Reading an Antibody Interface on a YceI Family Protein

The target is a YceI family protein from Actinomycetes, and the binder is an antibody Fv, a heavy chain (H:) paired with a light chain (L:). Every structure and every binding outcome below is a computer prediction; nothing was measured in a lab.

Target sequence: MATTMAVDGTWTIKFKTPGGERQADLVFKTDGETLTGTFDNAELHDGRTDGKELSFKAQLTAPFKVKIKASATVEGDAITGKAKAGIMTIAFAGARKTR
Starting binder sequence: VH: EVKLVESGGGLVKLGGSLKLSCAASGFTFSKSYMSWVRQTPEKRLELVAAINKDGSKTYYPDTVKGLFTISRDNAKNTLYLQMSRLKSEDTALYYCTRAAKSFLGVYLIDYWGQGTSVTVSS VL: DIVLTQSTSSLSASLGDRVTITCRASQDVKGLLSWYQQRPDGTVKLLIYYADNLQSGVPSRFSGSGSGTDYSLTITNLEQEDIATYFCQQTLTGPLGTFGGGTKLEIK

Predicted starting complex, target first:
Amino acid sequence: MATTMAVDGTWTIKFKTPGGERQADLVFKTDGETLTGTFDNAELHDGRTDGKELSFKAQLTAPFKVKIKASATVEGDAITGKAKAGIMTIAFAGARKTR
Amino acid sequence: EVKLVESGGGLVKLGGSLKLSCAASGFTFSKSYMSWVRQTPEKRLELVAAINKDGSKTYYPDTVKGLFTISRDNAKNTLYLQMSRLKSEDTALYYCTRAAKSFLGVYLIDYWGQGTSVTVSS
Amino acid sequence: DIVLTQSTSSLSASLGDRVTITCRASQDVKGLLSWYQQRPDGTVKLLIYYADNLQSGVPSRFSGSGSGTDYSLTITNLEQEDIATYFCQQTLTGPLGTFGGGTKLEIK
């Protein structure tokens, strides 16, 4: 069965921080309900998806280590979600990156 | 190993001038944000100057704006603080500090030097 | 300016104790709070950033907590090397974040 990977690919997200608006790339690859990929340079772990909803963790290391726990919803070429970094929760939104 | 070594402190008269230096090693100086933090005799800490990687942006609190000038020479891995029209309130231990811009876009100081002492007397 | 108040300026404790140092901000700093250790010889090190993230190389007996305006640094299993003054710093207001007044920790 050829499965259309609704979340697979590269996504560009934006989020507001106290230091201003920031941008990052998410790369997703699915294998069943398992989600892998990267958040910028950090590998995802504990990633899961049903093709619309997704969750994952990552550890950013540069310049300061921080653990990220995120959840998001994909609708077509749009993605919205939130990420917890320590005690802070930040909303993000973005779109599938076209080559 | 990151090292920040301050110099140029000393005794200076009211209204006088002094230039502090900070020699940096153990990291890529030109990729770091730098700042000066002073500790008063009452042990209070205050950031008095900050500078971005290439020196194009500088930041000062109102207490020293127009009186202190932060600068850097990336070829010599050296940070400077030019202080002018010194007042008794400027008596302090002056620390050179390294900072980095975090994922959240804020500046975090992650290394401090040993400090150089400035005493302003009449 | 955001004022940080460390209400206890000096604290005495015994080796092995658990101590908690507090920092209160005049307004919400959104978890953008760091803790520094200044040893008696003047050496200063970053301990905690983002309220509860431990800097590399800092012993796990140090921890941070809090949110909004109220933050704490906790040291468990107090050791002789922990004799120091501890400062909080808010980093919400750009490159010139403000510091608390410090809490000097002494071992009995």

Residues are counted straight along each chain, not by an antibody numbering scheme. In the starting model, the third heavy-chain loop does most of the work. H:Phe103 sits against target Phe15, Phe39 and Leu60, a greasy patch on the strands. Next to it, H:Leu104 touches target Thr17 and Met88, and its backbone hydrogen-bonds to Thr17 and to the backbone of Gly19. H:Ala100, H:Leu108 and H:Asp110 gather around target Phe64, while H:Lys101 lies close to target Arg22, positive beside positive. The light chain covers the loops: L:Tyr49 rests on target Phe64 and Lys65, L:Tyr50 on Val66, L:Ala51 on Ile87, and L:Leu32 and L:Leu92 on Pro18.

Each variant below is made from the parent sequence, meaning the best design up to that point.

1. The first swap is H:leucine 104 to phenylalanine, at the residue whose side chain meets target Thr17 and Met88. Judged against the parent sequence, the variant's predicted hold on the target is looser, so the parent stays. The phenylalanine reaches target Ala85, Met88 and Ile90 and keeps the backbone bond to Thr17, but the one to Gly19 is gone. Greasy contact is gained and a hydrogen bond lost; the contacts alone don't settle why the balance tips this way.

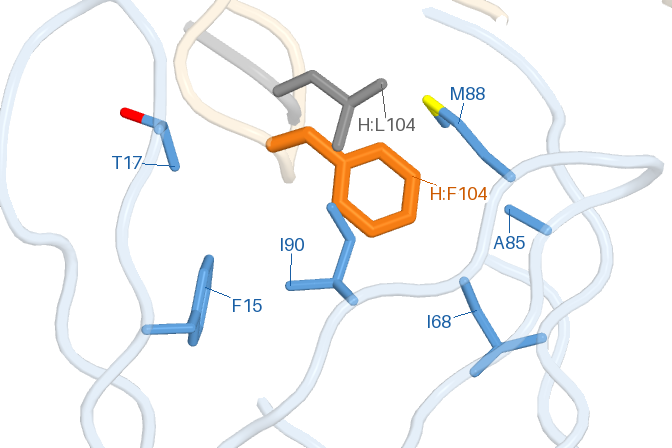
Close-up of H:leucine 104 to phenylalanine, old side chain gray and new one orange, beside target Thr17, Ala85, Met88 and Ile90 in blue. The close-ups each come from a single predicted structure, whose polar contacts are dashed; the text follows the consensus of the predictions, so the two can differ.

2. Four swaps arrive together: H:alanine 99 to leucine, H:serine 102 to glycine, H:leucine 108 to isoleucine and H:aspartate 110 to glutamine. Alanine 99 has no steady contact, serine 102 only grazes the target, and the other two sit on target Phe64. Bearing these substitutions, the binder is predicted to bind the target more strongly, and it becomes the new parent. H:Gln110 stays on Phe64 and its side chain now hydrogen-bonds to the backbone of Pro63. H:Ile108 keeps Phe64, the backbone of H:Gly102 bonds to Arg22, and H:Lys101 is no longer crowded against that arginine. An uncharged glutamine may suit the greasy Phe64 better than aspartate, though four swaps share the credit.

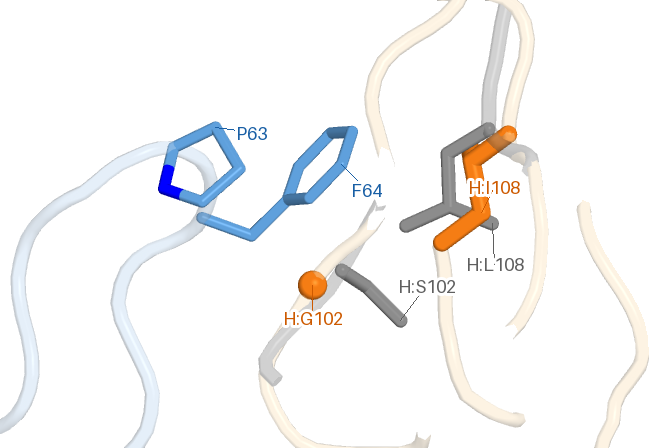
Close-up of H:serine 102 to glycine and H:leucine 108 to isoleucine, near target Pro63 and Phe64.

3. Next come H:phenylalanine 103 to tyrosine, H:leucine 104 to proline, L:lysine 30 to aspartate and L:leucine 92 to isoleucine. Phenylalanine 103 fills the greasy patch, leucine 104 holds Thr17 and Gly19 through its backbone, and the two light-chain residues merely brush Met88 and Pro18. Predicted binding to the target after these swaps is much reduced, and the parent sequence stands. The model can't place the new residues reliably, so there are no contacts to compare. One plausible factor is proline, which is poorly equipped for backbone hydrogen bonding at a position that relies on it.

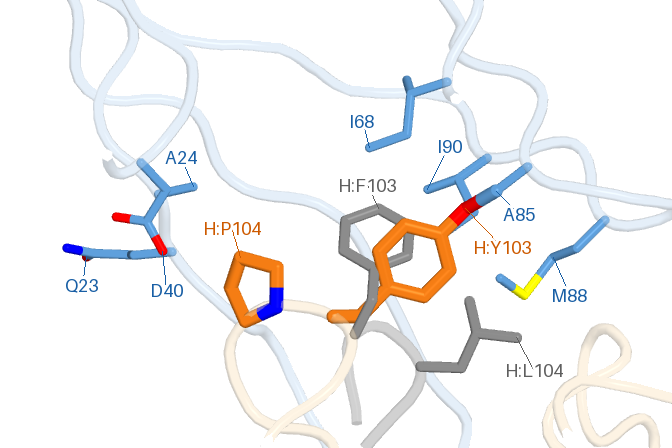
Close-up of H:phenylalanine 103 to tyrosine and H:leucine 104 to proline, with target Ala24, Ile68, Ala85 and Met88 among the residues drawn.

4. Here H:leucine 104 to phenylalanine returns, paired with H:glycine 105 to leucine. Glycine 105 only skims target Thr17, Gly19 and Arg22. Judged against the parent sequence, the variant's predicted hold is neither firmer nor looser, and it isn't carried forward. H:Phe104 spreads over Thr17, Pro18, Ala85, Met88 and Ile90 and keeps both backbone bonds, while H:Leu105 covers Gly19, Gly20 and Arg22. Against that, H:Gly102 loses its bond to Arg22, which may offset part of the gain.

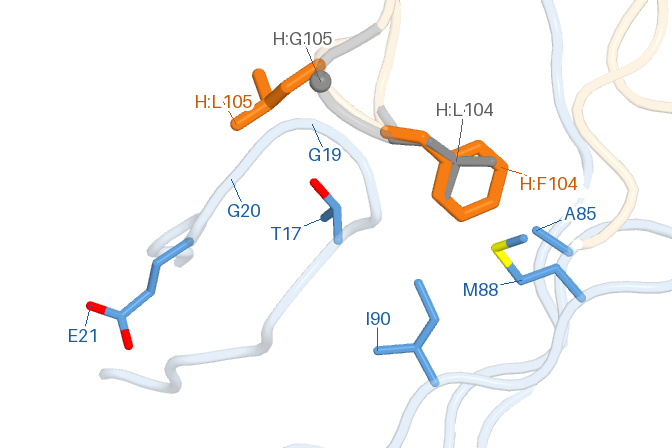
Close-up of H:leucine 104 to phenylalanine and H:glycine 105 to leucine, around target Thr17, Gly19, Gly20, Met88 and Ile90.

5. This variant joins H:glycine 102 to arginine with L:tyrosine 50 to tryptophan. The glycine's backbone bonds to target Arg22, and the tyrosine lies on Val66. Bearing the pair, the binder is predicted to bind the target far less strongly, and the parent is kept. Neither new side chain gets a trustworthy position. An arginine placed near target Arg22 would set like charges against each other, a likely contributor, though the tryptophan can't be ruled out.

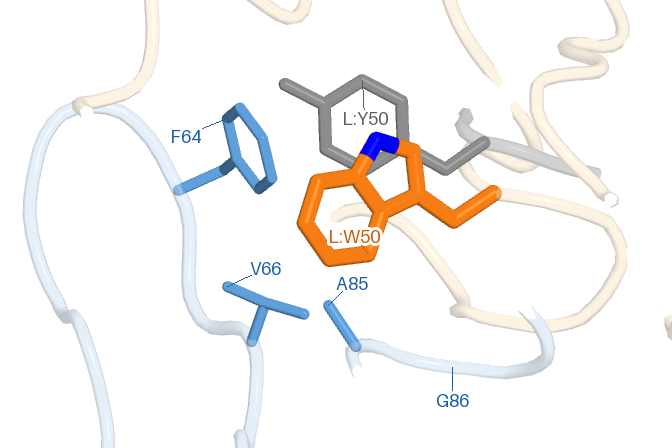
Close-up of L:tyrosine 50 to tryptophan, near target Phe64, Val66, Ala85 and Gly86.

6. Two swaps fall around target Phe64: H:isoleucine 108 to valine and H:glutamine 110 to isoleucine. Both old residues touch Phe64, and the glutamine also bonds to the backbone of Pro63. Predicted binding after the two swaps is reduced, so the parent remains. Both new side chains still rest on Phe64, and L:Tyr50 joins them, but the bond to Pro63 disappears. Isoleucine's side chain cannot hydrogen-bond, which probably matters here, although the valine was changed at the same time.

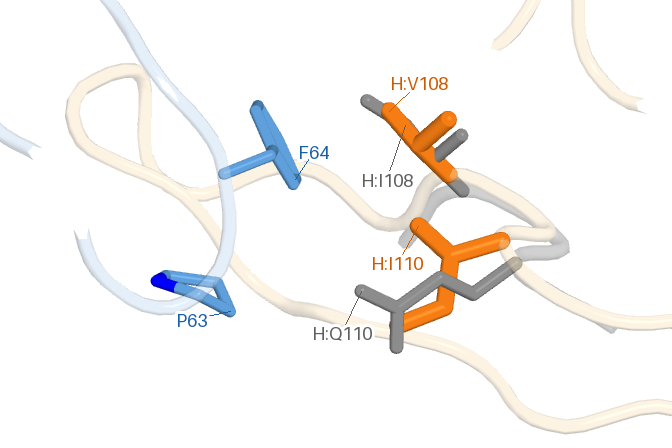
Close-up of H:glutamine 110 to isoleucine and H:isoleucine 108 to valine, at target Pro63 and Phe64.

7. H:phenylalanine 103 to isoleucine is combined with H:glutamine 110 to aspartate. The phenylalanine sits on target Phe15, Phe39 and Leu60, with its backbone bonded to Arg22; the glutamine holds Phe64 and Pro63. Judged against the parent sequence, the variant's predicted hold is looser, and it is set aside. Isoleucine still meets the same three greasy residues and aspartate still meets Phe64, but the bonds to Arg22 and Pro63 are both missing. Isoleucine is also smaller and not aromatic, so it may fill the patch less well.

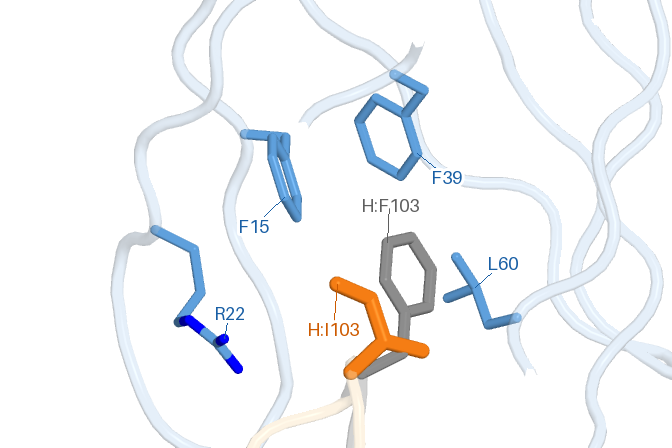
Close-up of H:phenylalanine 103 to isoleucine, facing target Phe15, Arg22, Phe39 and Leu60.

8. Four swaps come at once: H:glycine 102 to tyrosine, H:leucine 104 to tyrosine, H:glycine 105 to leucine and L:tyrosine 49 to phenylalanine. The last removes the hydroxyl from a residue that touches Phe64 and Lys65 and whose side chain bonds to the backbone of Lys65. Bearing this set, the binder is predicted to bind the target much less strongly, and the parent sequence holds. The model settles on no dependable arrangement for any of the four. Tyrosine's bulk where glycine 102 had no side chain is one possible cause, but nothing here isolates it.

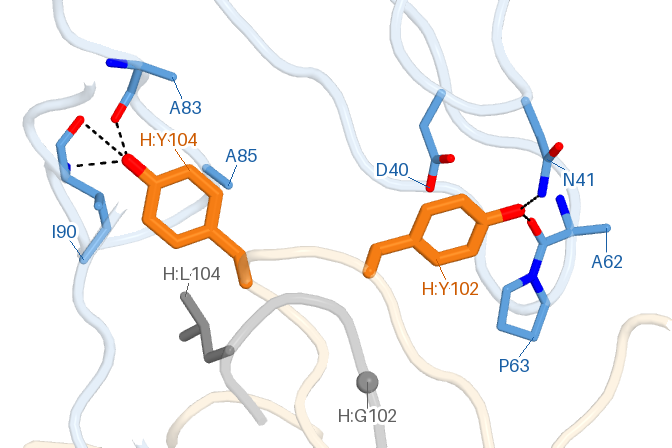
Close-up of H:leucine 104 to tyrosine and H:glycine 102 to tyrosine, with target Asp40, Pro63, Ala85 and Ile90 among the residues drawn.

9. H:leucine 104 to phenylalanine appears again, now with L:tyrosine 49 to valine. As before, the leucine touches Met88 and the tyrosine covers Phe64 and Lys65. Predicted binding to the target after this pair is improved, and the variant becomes the parent. H:Phe104 reaches Ala85, Met88 and Ile90 and keeps its bond to Thr17, though not the one to Gly19. L:Val49 keeps Phe64 but gives up Lys65. Nearby, L:Leu46 now meets Phe64, and L:Asn53 touches Val66 while its side chain bonds to the backbone of Lys67. The smaller valine may leave room for these neighbors.

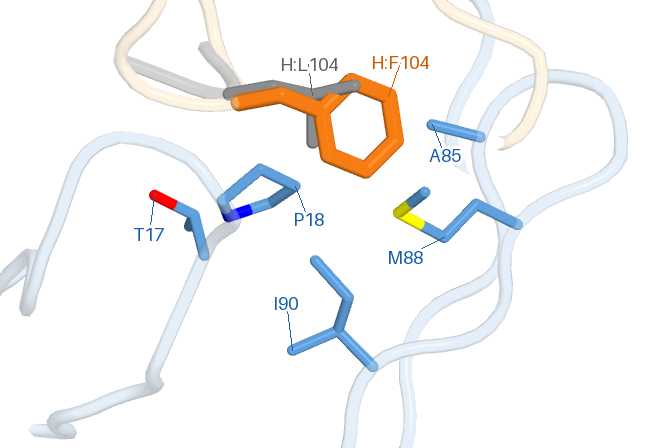
Close-up of H:leucine 104 to phenylalanine, among target Thr17, Pro18, Ala85, Met88 and Ile90.

10. A single swap follows: H:glycine 105 to leucine, where the glycine only skims Thr17, Gly19 and Arg22. Judged against the parent sequence, the variant's predicted hold is firmer, and it takes over as parent. H:Leu105 lies across Gly19, Gly20 and Arg22, H:Phe103 adds Arg22, and H:Phe104 adds Thr17. The backbone bond from H:Gly102 to Arg22 is lost. The likely gain is greasy surface where glycine offered none.

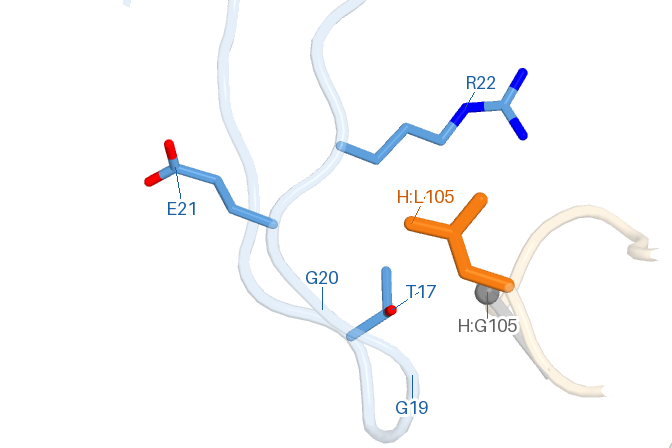
Close-up of H:glycine 105 to leucine, over target Gly19, Gly20 and Arg22.

11. H:isoleucine 108 to valine comes with three light-chain swaps: L:lysine 30 to leucine, L:leucine 32 to tryptophan and L:leucine 92 to methionine. Isoleucine 108 sits on Phe64 and leucine 32 on Pro18; the other two hardly meet the target. Bearing all four, the binder is predicted to bind the target less strongly, and the parent is retained. L:Trp32 reaches Pro18, Met88 and Ile90, yet H:Phe103 loses Ile68 and Ala85, and H:Phe104 loses Pro18. The large tryptophan may be pushing the heavy-chain loop aside.

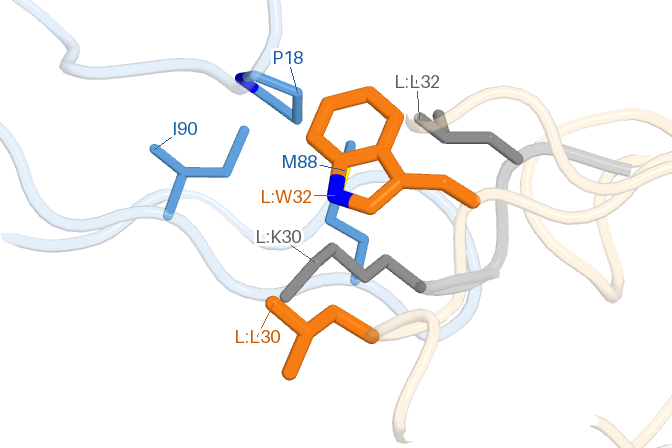
Close-up of L:leucine 32 to tryptophan and L:lysine 30 to leucine, near target Pro18, Met88 and Ile90.

12. The swaps are H:phenylalanine 103 to asparagine, H:isoleucine 108 to tryptophan, L:valine 49 to tyrosine and L:aspartate 52 to histidine. Phenylalanine 103 now touches Phe15, Arg22, Phe39, Leu60, Ile68 and Ala85, and aspartate 52 rests on Gly86. Predicted binding after these swaps is greatly reduced, leaving the parent in place. No new side chain is placed with confidence. Polar asparagine is a poor match for so greasy a patch, a probable but unisolated cause.

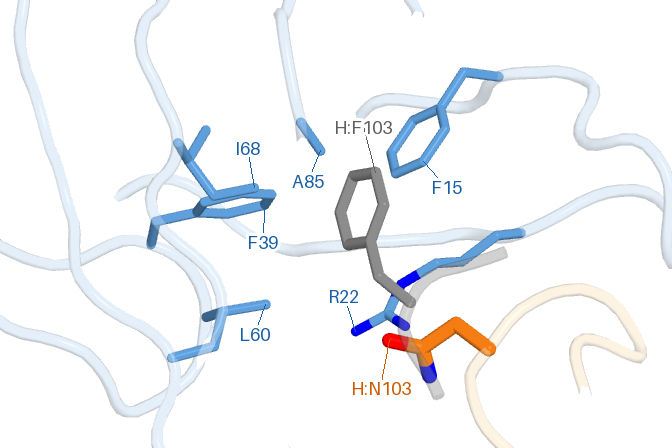
Close-up of H:phenylalanine 103 to asparagine, the variant laid onto the earlier design's pose, with target Phe15, Phe39, Leu60 and Ile68.

13. One swap stands alone: L:asparagine 53 to threonine. The asparagine touches Val66, and its side chain bonds to the backbone of Lys67. Judged against the parent sequence, the variant's predicted hold is looser, so the asparagine stays. Threonine only grazes Lys65, Val66 and Gly86, and the bond to Lys67 is gone. Its shorter side chain probably falls short.

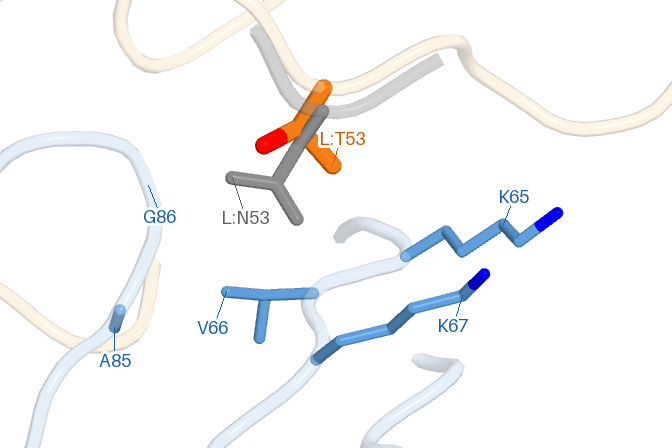
Close-up of L:asparagine 53 to threonine, by target Val66, Lys67 and Gly86.

14. L:asparagine 53 to serine is joined by L:glycine 31 to phenylalanine, at a glycine that just brushes Ile87. Bearing both, the binder is predicted to bind the target less strongly, and the parent is unchanged. L:Phe31 gains Ile87 and Met88, but L:Ser53 makes only passing contact and no bond to Lys67. Serine, too, is shorter than asparagine, a likely part of the loss.

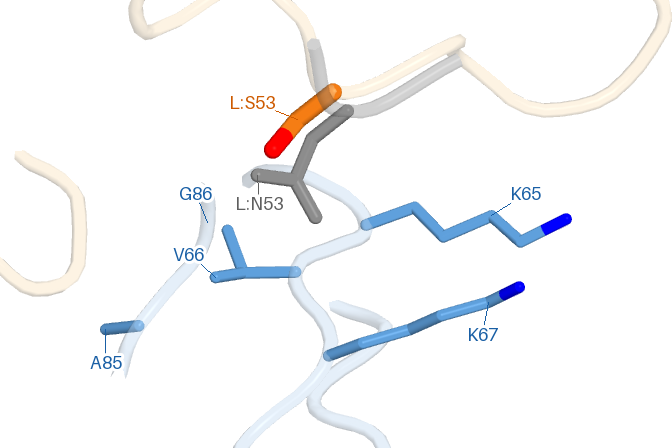
Close-up of L:asparagine 53 to serine, by target Val66, Lys67 and Gly86.

15. Four swaps combine: H:phenylalanine 103 to aspartate, L:valine 49 to glycine, L:aspartate 52 to leucine and L:asparagine 53 to aspartate. They replace the residues on the greasy patch, Phe64, Gly86, and Val66 with Lys67. Predicted binding to the target is greatly reduced, and the parent continues. Again the model gives no reliable placement. A negative charge facing the greasy patch is the plainest suspect, not a proven one.

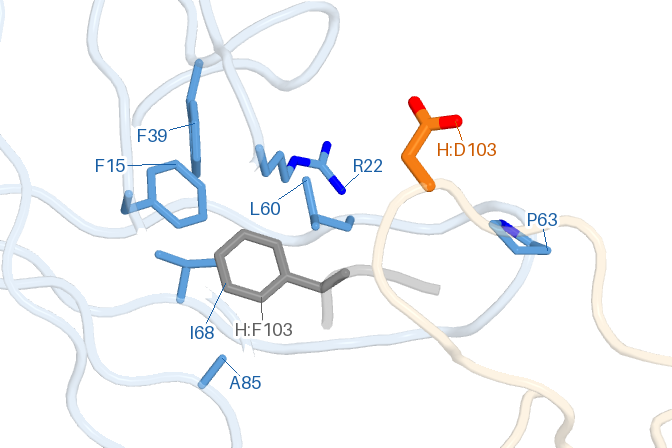
Close-up of H:phenylalanine 103 to aspartate, the variant laid onto the earlier design's pose, with target Phe15, Phe39, Leu60 and Ala85.

16. L:leucine 54 to methionine is paired with L:glutamine 55 to asparagine. Leucine 54 grazes Lys65; the glutamine sits on Phe64, its side chain bonded to the backbone of Lys65. Judged against the parent sequence, the variant's predicted hold is looser, and it goes no further. L:Asn55 only skims Phe64 without the bond, and L:Asn53 loses both Val66 and Lys67. Asparagine's shorter side chain may not reach.

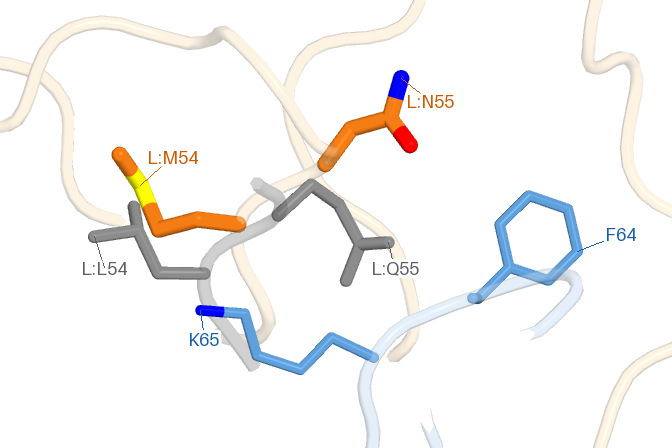
Close-up of L:glutamine 55 to asparagine and L:leucine 54 to methionine, by target Phe64 and Lys65.

17. The swaps are L:leucine 32 to phenylalanine, L:aspartate 52 to leucine, L:leucine 54 to serine and L:glutamine 55 to glycine, touching residues that meet Pro18, Gly86, Lys65 and Phe64. Bearing them, the binder is predicted to bind the target far less strongly, and the parent is not replaced. None of the four can be placed dependably. Glycine has no side chain to replace glutamine's bond to Lys65, which may be part of the story.

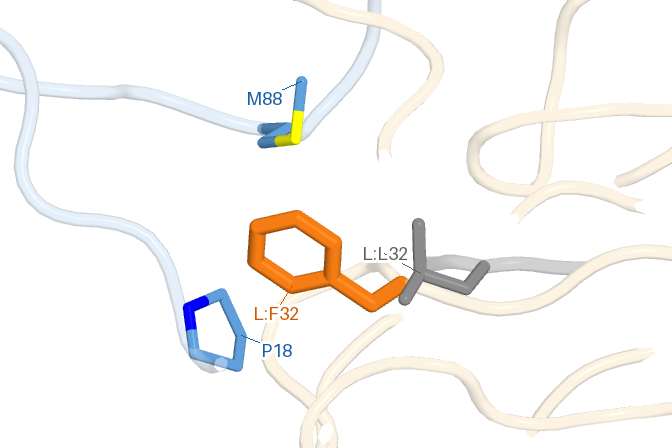
Close-up of L:leucine 32 to phenylalanine, near target Pro18 and Met88.

The best design overall is therefore the one formed by H:glycine 105 to leucine in the tenth variant, built on the swaps carried forward from the second and ninth. It is predicted to bind far more strongly than the start.

Final binder sequence: VH: EVKLVESGGGLVKLGGSLKLSCAASGFTFSKSYMSWVRQTPEKRLELVAAINKDGSKTYYPDTVKGLFTISRDNAKNTLYLQMSRLKSEDTALYYCTRLAKGFFLVYIIQYWGQGTSVTVSS VL: DIVLTQSTSSLSASLGDRVTITCRASQDVKGLLSWYQQRPDGTVKLLIVYADNLQSGVPSRFSGSGSGTDYSLTITNLEQEDIATYFCQQTLTGPLGTFGGGTKLEIK

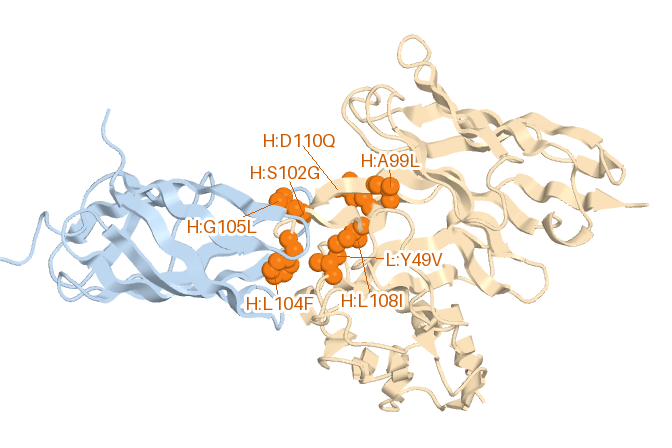
The whole final complex, target pale blue and binder pale orange, with the side chains that differ from the start shown as orange spheres.

What does this target want from a binder? The predictions favor a large, greasy aromatic at H:103, set against target Phe15, Phe39 and Leu60. Isoleucine, tyrosine, asparagine and aspartate all came with losses there, though always alongside other swaps. At H:105 they favor leucine, which helped on its own. Phenylalanine at H:104 reaches Ala85, Met88 and Ile90, but its value depends on context: it lost alone, and gained only beside L:Val49.

Around the Phe64 loop, they favor side chains that combine greasy contact with a hydrogen bond to the target's backbone: glutamine at H:110 and at L:55. At L:53, asparagine is the best supported, since threonine alone weakened predicted binding. Isoleucine at H:108 fits Phe64, but its advantage over valine was never isolated.

What to avoid is charge or added polarity facing the greasy patch, positive charge near Arg22, and shortened side chains where a hydrogen bond must reach the loop. Extra contact isn't enough by itself either: L:Trp32 touched more of the target, in a variant predicted to bind less well.